# Shaping a minibinder against a MarR family regulator

The target is a DNA-binding MarR family transcriptional regulator from Microbacterium, or possibly one domain of it. The binding site is largely helical, with hydrophobic patches bordered by loops and arginines.

Target sequence: MLDRFTLIAKVLEEAAQIGRELTAGRSRPFGSHHLSRSQLEVLFVIAHAPEPISAGALAGALTVTPGAVTQLVAGLRELGLVEISTPGDDARVRAISLTADARAQVGTFEHDQVARLAPRFDGLRTSELRRLAELLAKRRG

The starting minibinder has 71 residues and three helices: MSFFRSLYRELAEAAGDEAPEIRRHLDRAFDELERADEDDDGDNAFQLLFAAQVVGALFALALRLDREDRQ

Structure prediction before any mutation:
Amino acid sequence: MLDRFTLIAKVLEEAAQIGRELTAGRSRPFGSHHLSRSQLEVLFVIAHAPEPISAGALAGALTVTPGAVTQLVAGLRELGLVEISTPGDDARVRAISLTADARAQVGTFEHDQVARLAPRFDGLRTSELRRLAELLAKRRG
Amino acid sequence: MSFFRSLYRELAEAAGDEAPEIRRHLDRAFDELERADEDDDGDNAFQLLFAAQVVGALFALALRLDREDRQ
């Protein structure tokens, strides 16, 4: 039976290996556009927000000014990749989300990443994989 | 600075001085991600951020389990 330190080290080694495999990937969402790094970062944060996100929350997540976010979002909206809604009647409250087309492109990208990583999990039973997913979802709030 | 630096800073702070082996693995993994990011011309940012998020989540889990066992 391996000691706990050895087990943690193996987990970290697997995490590093997964990182190398992912960075070597050739699958790119939004490949029909030539997007800047900042535009891709905005899309990434929007794609992984649990709900439509405000410009202020975007600015905070990316550590940039609200004016910079406004310009980036406007460009992405022009390209048909994000949309802006106003929940409720207050026009000052704007929520940003991916368009259906952009969401589909992220979905294809993520499906490809899962497919590439899936063999690394072949040694786990479904119950074990479910437990890992639960552990990863468990967060201190 | 960006998502990479914020994520690294959180993980390094959580590791502190009490988990030096985890900290060394974190430093190596993050150095590799930063080199891939520096070599990128911007086209792969989405993929690199995805990789960083996955690696970060696994490191955060390892740190949490290590701390809970120590207590």

Every structure and outcome here is a computational prediction of the interface, not a measurement. Each candidate changes residues of the best binder so far, the incumbent, and is compared with it.

## 1. What do aspartate in place of Val55 and valine in place of Asp66 do?

Predicted affinity decreases. Asp55 hydrogen-bonds to the target's Gly19 backbone, and Val66 rests against target Ile8 as the aspartate did. Putting a charge on the binder's largely hydrophobic third helix may cost more than that bond repays.

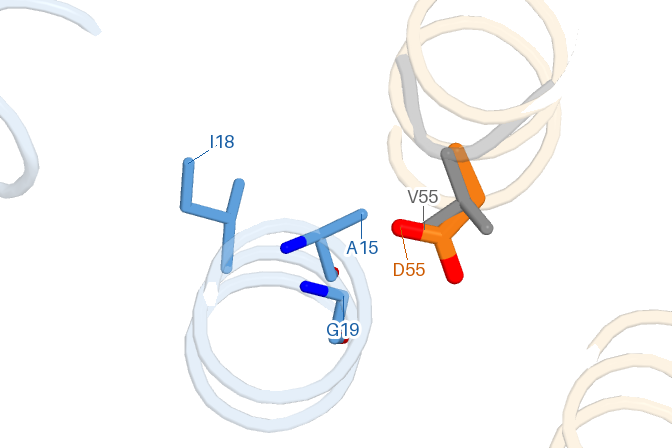
Aspartate in place of Val55 near Ala15, Ile18 and Gly19, with the old side chain gray, the new one orange and target residues blue. Only one of the repeated predictions is pictured each time, with dashes for its possible hydrogen bonds; a bond that most other predictions lack is treated as absent in the text.

## 2. How about tyrosine in place of Phe3 and lysine in place of Ala29?

The pair is predicted to impair binding. Tyr3 loses the phenylalanine's contact with target Phe44. Lys29 forms a salt bridge with target Glu13 but also approaches target Arg20, where like charges may repel.

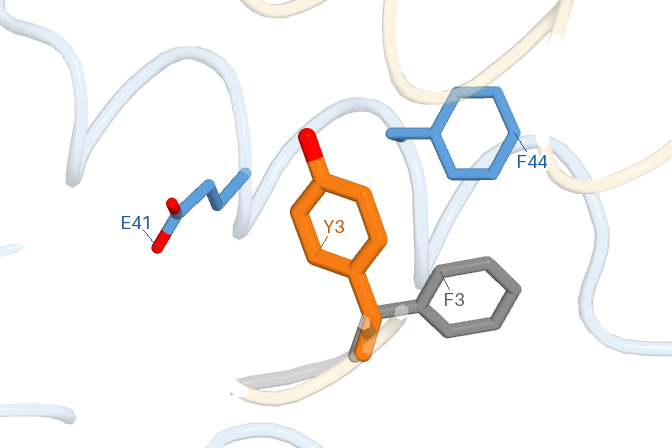
Tyrosine in place of Phe3, with the target's Glu41 and Phe44.

## 3. What follows from glutamate in place of Leu48 and tryptophan in place of Leu61?

The modelled interaction gets weaker. Glu48 trades packing on target Thr23 for a salt bridge with target Arg37. Trp61 reaches the target's Val11 and Arg139, but touches its Leu135 only through a backbone hydrogen bond. The leucines' original packing may be worth more.

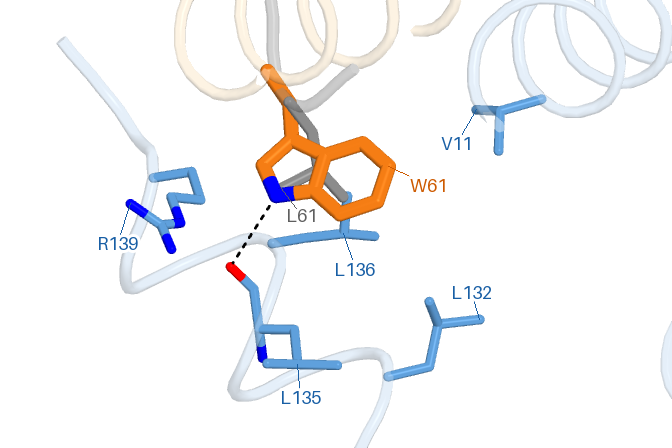
Tryptophan in place of Leu61, with the target's Val11, Leu135 and Leu136.

## 4. What about tyrosine in place of Phe3, proline in place of Gly42 and lysine in place of Gln53?

This is a predicted gain, and the candidate becomes the incumbent. Tyr3 stays on target Phe44 this time, while Pro42 only grazes the surface. Lys53 keeps the contact with Phe44 and adds target His48, a plausible benefit of its longer chain, though no change is tested alone.

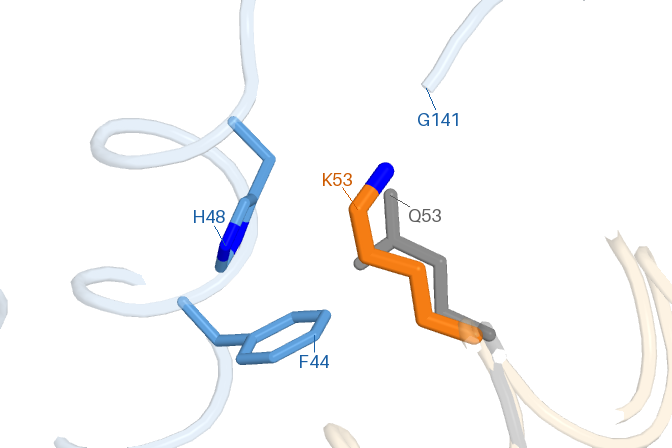
Lysine in place of Gln53, with the target's Phe44 and His48.

## 5. Do asparagine in place of Asp40 and leucine in place of Gln47 matter?

They are predicted to be harmless, and the incumbent stays. Asn40 loses a salt bridge with target Arg37. Leu47 drops the glutamine's hydrogen bonds but lies against the target's Leu22, Gly25 and Phe109, which may compensate.

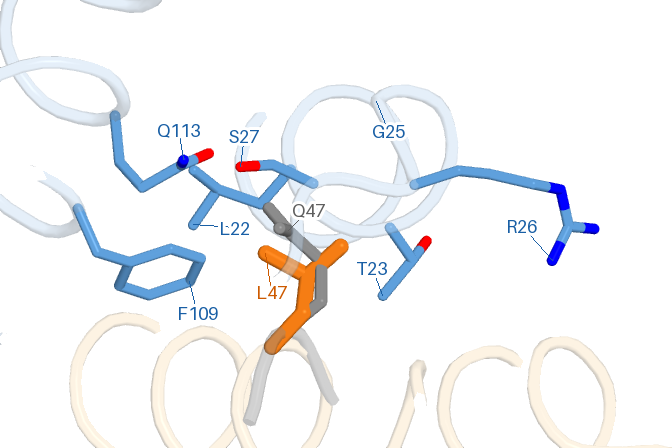
Leucine in place of Gln47, with the target's Leu22, Gly25, Phe109 and Gln113.

## 6. What happens with phenylalanine in place of Tyr3 and methionine in place of Phe50?

The result is a predicted loss. Phe3 still meets target Phe44. Met50 keeps the target's Leu22, Phe109 and Gln113 but loses its Glu110, suggesting that a broad ring fills this spot better than a flexible chain.

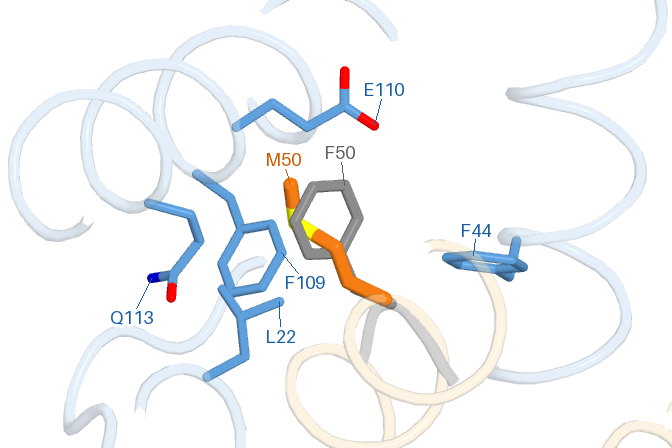
Methionine in place of Phe50, with the target's Leu22, Phe109, Glu110 and Gln113.

## 7. How do lysine in place of Glu32 and serine in place of Gln47 fare?

They are predicted to be harmful. Lys32 turns a salt bridge with target Arg20 into a meeting of like charges. Little Ser47 hydrogen-bonds to the target's Ser27 backbone but no longer reaches its Phe109. Either change could be responsible.

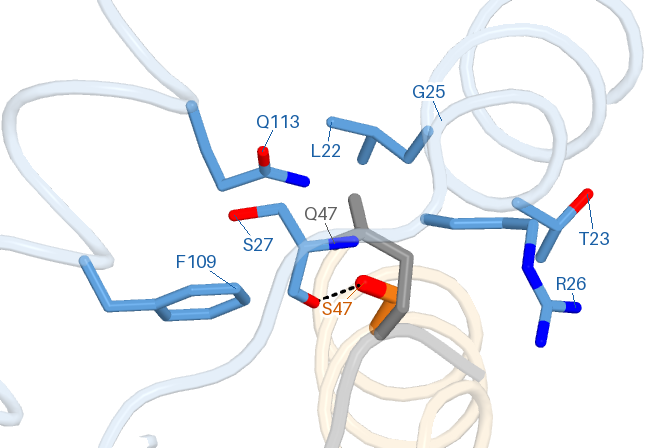
Serine in place of Gln47, with the target's Ser27 and Phe109.

## 8. What comes of glutamate in place of both Asp43 and Asp69, with tyrosine in place of Phe59?

Predicted affinity holds steady, so none is kept. The glutamates preserve salt bridges with the target's Arg28 and Arg4, respectively. Tyr59 still covers its Leu12 and Ala15, adding a backbone hydrogen bond, while binder Asp40 lets go of target Arg37.

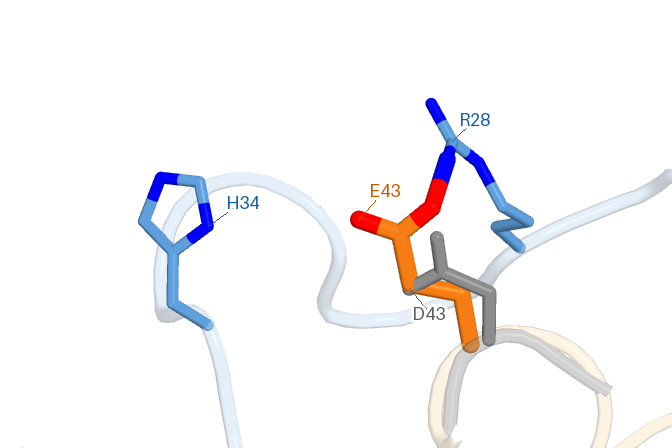
Glutamate in place of Asp43, with the target's Arg28 and His34.

## 9. And tryptophan in place of Pro42 with threonine in place of Val55?

The modelled interaction weakens. Trp42 settles against the target's Ser36 and Arg37, but binder Asp40 and Phe46 lose some packing, perhaps displaced by its bulk. Thr55, like the valine, only skims target Ala15 and Gly19.

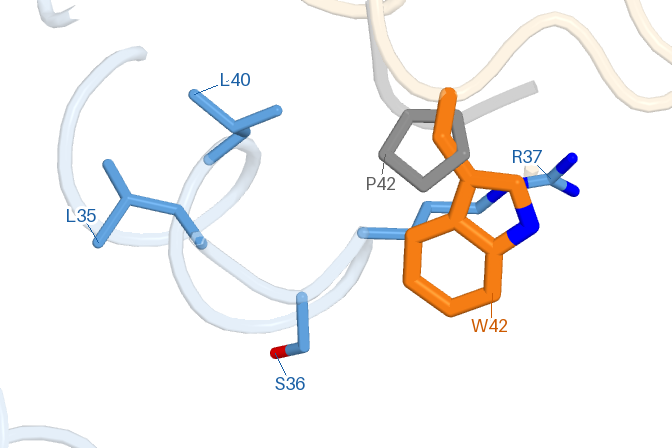
Tryptophan in place of Pro42, with the target's Ser36, Arg37 and Leu40.

## 10. What is the effect of glutamate in place of Asp39 and glycine in place of Asp40?

Predicted binding is essentially unchanged, and the incumbent remains. Neither new residue holds a steady contact. The salt bridge from Asp40 to target Arg37 disappears, while binder Asp41 finds one with target Arg28, so this acidic loop seems adaptable.

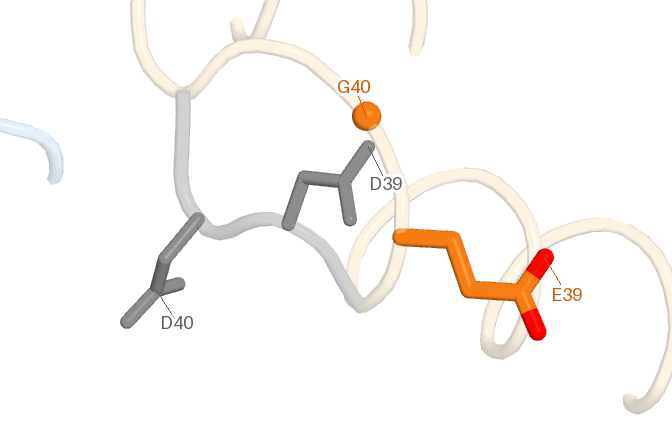
Glycine in place of Asp40 and glutamate in place of Asp39, with the old binder overlaid on the new pose and no target residue close enough to draw.

## 11. Where do arginine in place of Ser6 and glutamate in place of Asp43 lead?

Predicted affinity increases, and both carry forward. Arg6 merely brushes target Ala61. Glu43 leaves target Arg28 to hydrogen-bond with target His34, and binder Asn44 takes over Arg28. That rearrangement may help, though the same glutamate did not produce it in candidate 8.

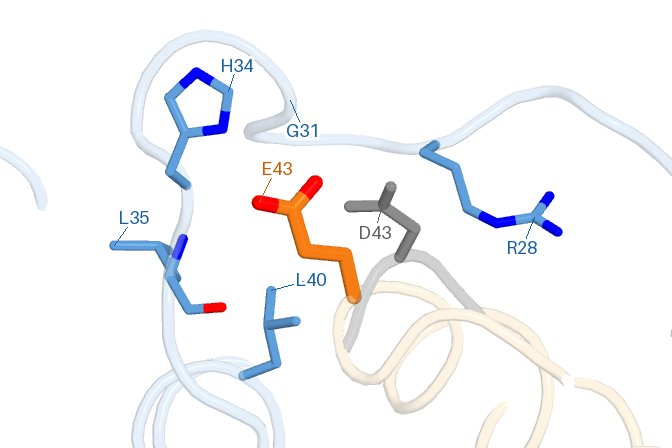
Glutamate in place of Asp43, with the target's Arg28 and His34.

## 12. What about aspartate in place of Arg6 and asparagine in place of Asp37?

The pair is predicted to be harmless but brings no gain, and is set aside. Asp6 sits loosely by the target's Ala61 and Thr63, and Asn37 gives up a salt bridge with target Arg37. Neither original charge looks essential.

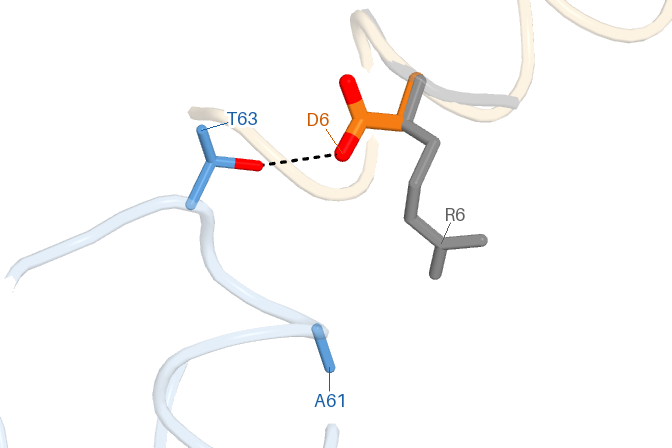
Aspartate in place of Arg6, with the target's Ala61 and Thr63.

## 13. How does the binder take alanine in place of Phe59 and glutamine in place of Arg64?

The predicted loss is large. Ala59 is too short to cover the target's Leu12 and Ala15 as the ring did. Gln64 loses the arginine's hydrogen bond to the target's Leu135 backbone and its contact with target Lys138. Both losses probably matter, but their shares are unknown.

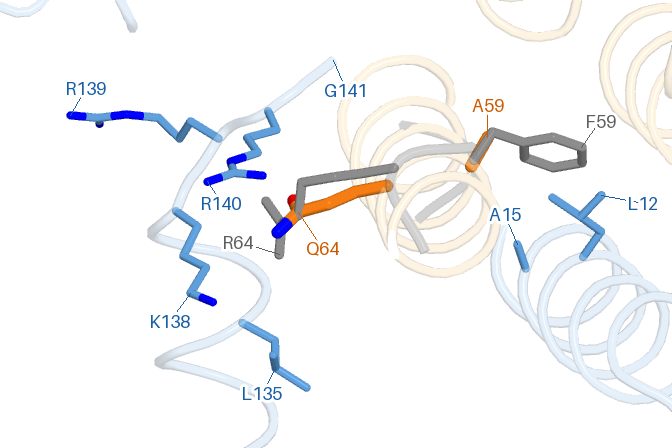
Glutamine in place of Arg64 and alanine in place of Phe59, with the target's Leu12, Ala15, Leu135 and Lys138.

## 14. What do methionine in place of Glu32 and isoleucine in place of Leu61 bring?

The modelled interaction gets much weaker. Met32 touches target Arg20 but cannot pair with its charge. Ile61, branched closer to the backbone, keeps target Leu136 but trades target Leu135 for Arg139. These losses echo candidates 7 and 3, suggesting that charge matters at position 32 and shape at 61.

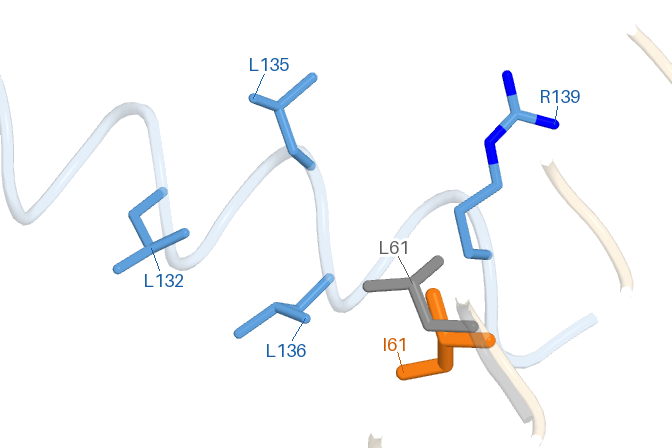
Isoleucine in place of Leu61, with the target's Leu135, Leu136 and Arg139.

## 15. Do glycine in place of Pro42 and glutamate in place of Asp69 make a difference?

Predicted affinity stays level, leaving the incumbent in place. Gly42 makes only glancing contact, like the proline, and Glu69 leans on target Arg4 without the salt bridge. Proline thus seems an unlikely source of candidate 4's gain.

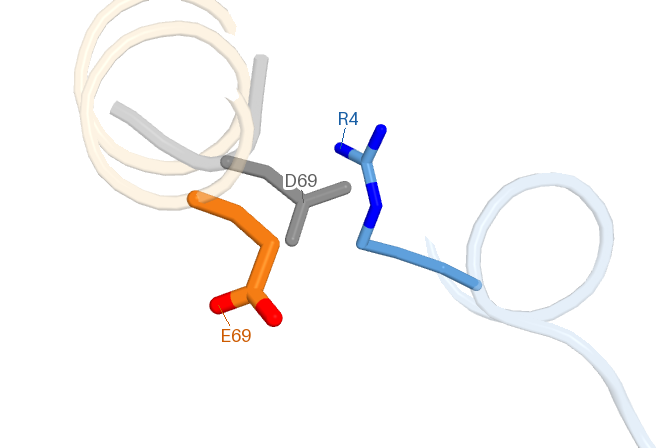
Glutamate in place of Asp69, with the target's Arg4.

## 16. What happens with threonine in place of Gln47 and tyrosine in place of Phe50?

They are predicted to improve binding, and both join the incumbent. Thr47 gives up several of the glutamine's contacts but hydrogen-bonds to the target's Ser27 backbone and, unlike serine, keeps touching its Phe109. Tyr50 loses target Phe44 but retains the other partners, including target Glu110. The contacts alone do not clearly explain the gain.

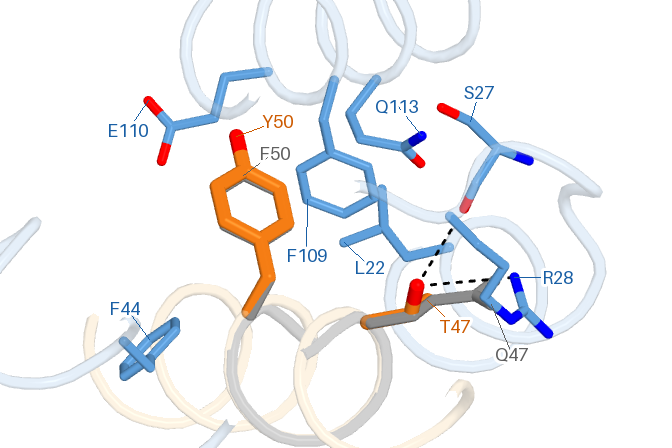
Threonine in place of Gln47 and tyrosine in place of Phe50, with the target's Leu22, Ser27, Arg28, Phe109 and Glu110.

## 17. How about arginine in place of His25 and leucine in place of Ala60?

The predicted effect is neutral, and neither is adopted. Arg25 lies against target Leu12 just as the histidine did, and position 60 makes no lasting contact with either side chain.

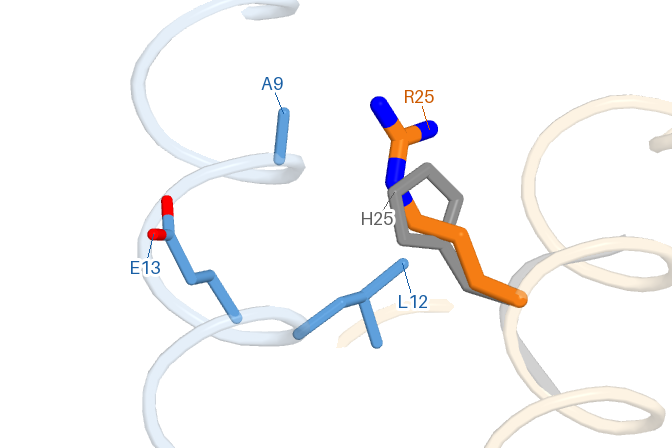
Arginine in place of His25, with the target's Ala9, Leu12 and Glu13.

## 18. What results from arginine in place of Glu10 and valine in place of Ala62?

The modelled interaction gets stronger, and both are kept. Position 10 has no steady target contact before or after. Where alanine touched only target Leu12, Val62 also reaches the target's Ile8 and Val11. Better filling of this hydrophobic patch is the likelier explanation, though it is not isolated.

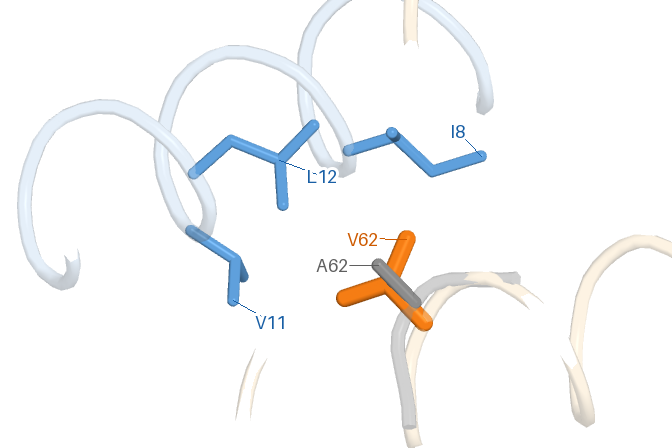
Valine in place of Ala62, with the target's Ile8, Val11 and Leu12.

## What does this target want from a binder?

The best design is candidate 18, which accumulates the changes from candidates 4, 11, 16 and 18. It has a confidently modelled interface and is predicted to bind far better than the start.

Final sequence: MSYFRRLYRRLAEAAGDEAPEIRRHLDRAFDELERADEDDDPENAFTLLYAAKVVGALFALVLRLDREDRQ

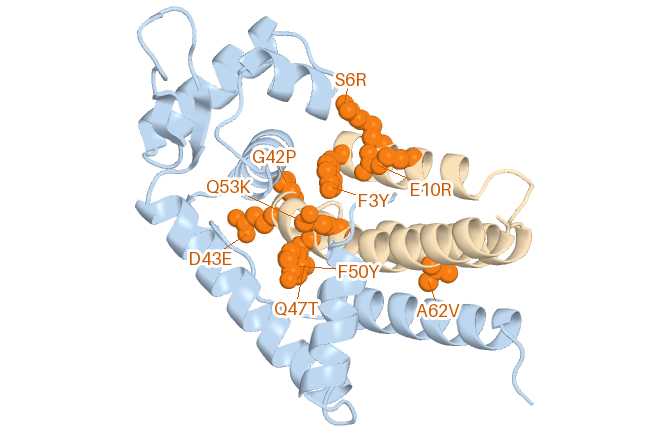
The final complex, with the target pale blue, the binder pale orange and side chains that differ from the start as orange spheres.

The binder's third helix carries most of the interface. Phe46, never varied, lies among the target's Phe30, Phe44 and Phe109. Along the same helix, the predictions favor an aromatic ring at 50 against target Leu22 and Phe109, another at 59 over target Leu12 and Ala15, leucine at 61 against target Leu135, and valine at 62. They also favor a side chain at 47 that reaches target Phe109, such as threonine, and lysine at 53 beside target His48.

Among polar contacts, the predictions favor keeping binder Glu32 opposite target Arg20 and binder Arg64 at the target's Leu135 backbone, while individual salt bridges from the acidic loop look dispensable. Since changes always come in groups, these preferences are inferences. Predicted losses accompany positive charge near target Arg20, polar residues at binder position 55, bulk at 42, and replacements for the binder's Leu48 and Leu61 or smaller substitutes for its rings at 50 and 59.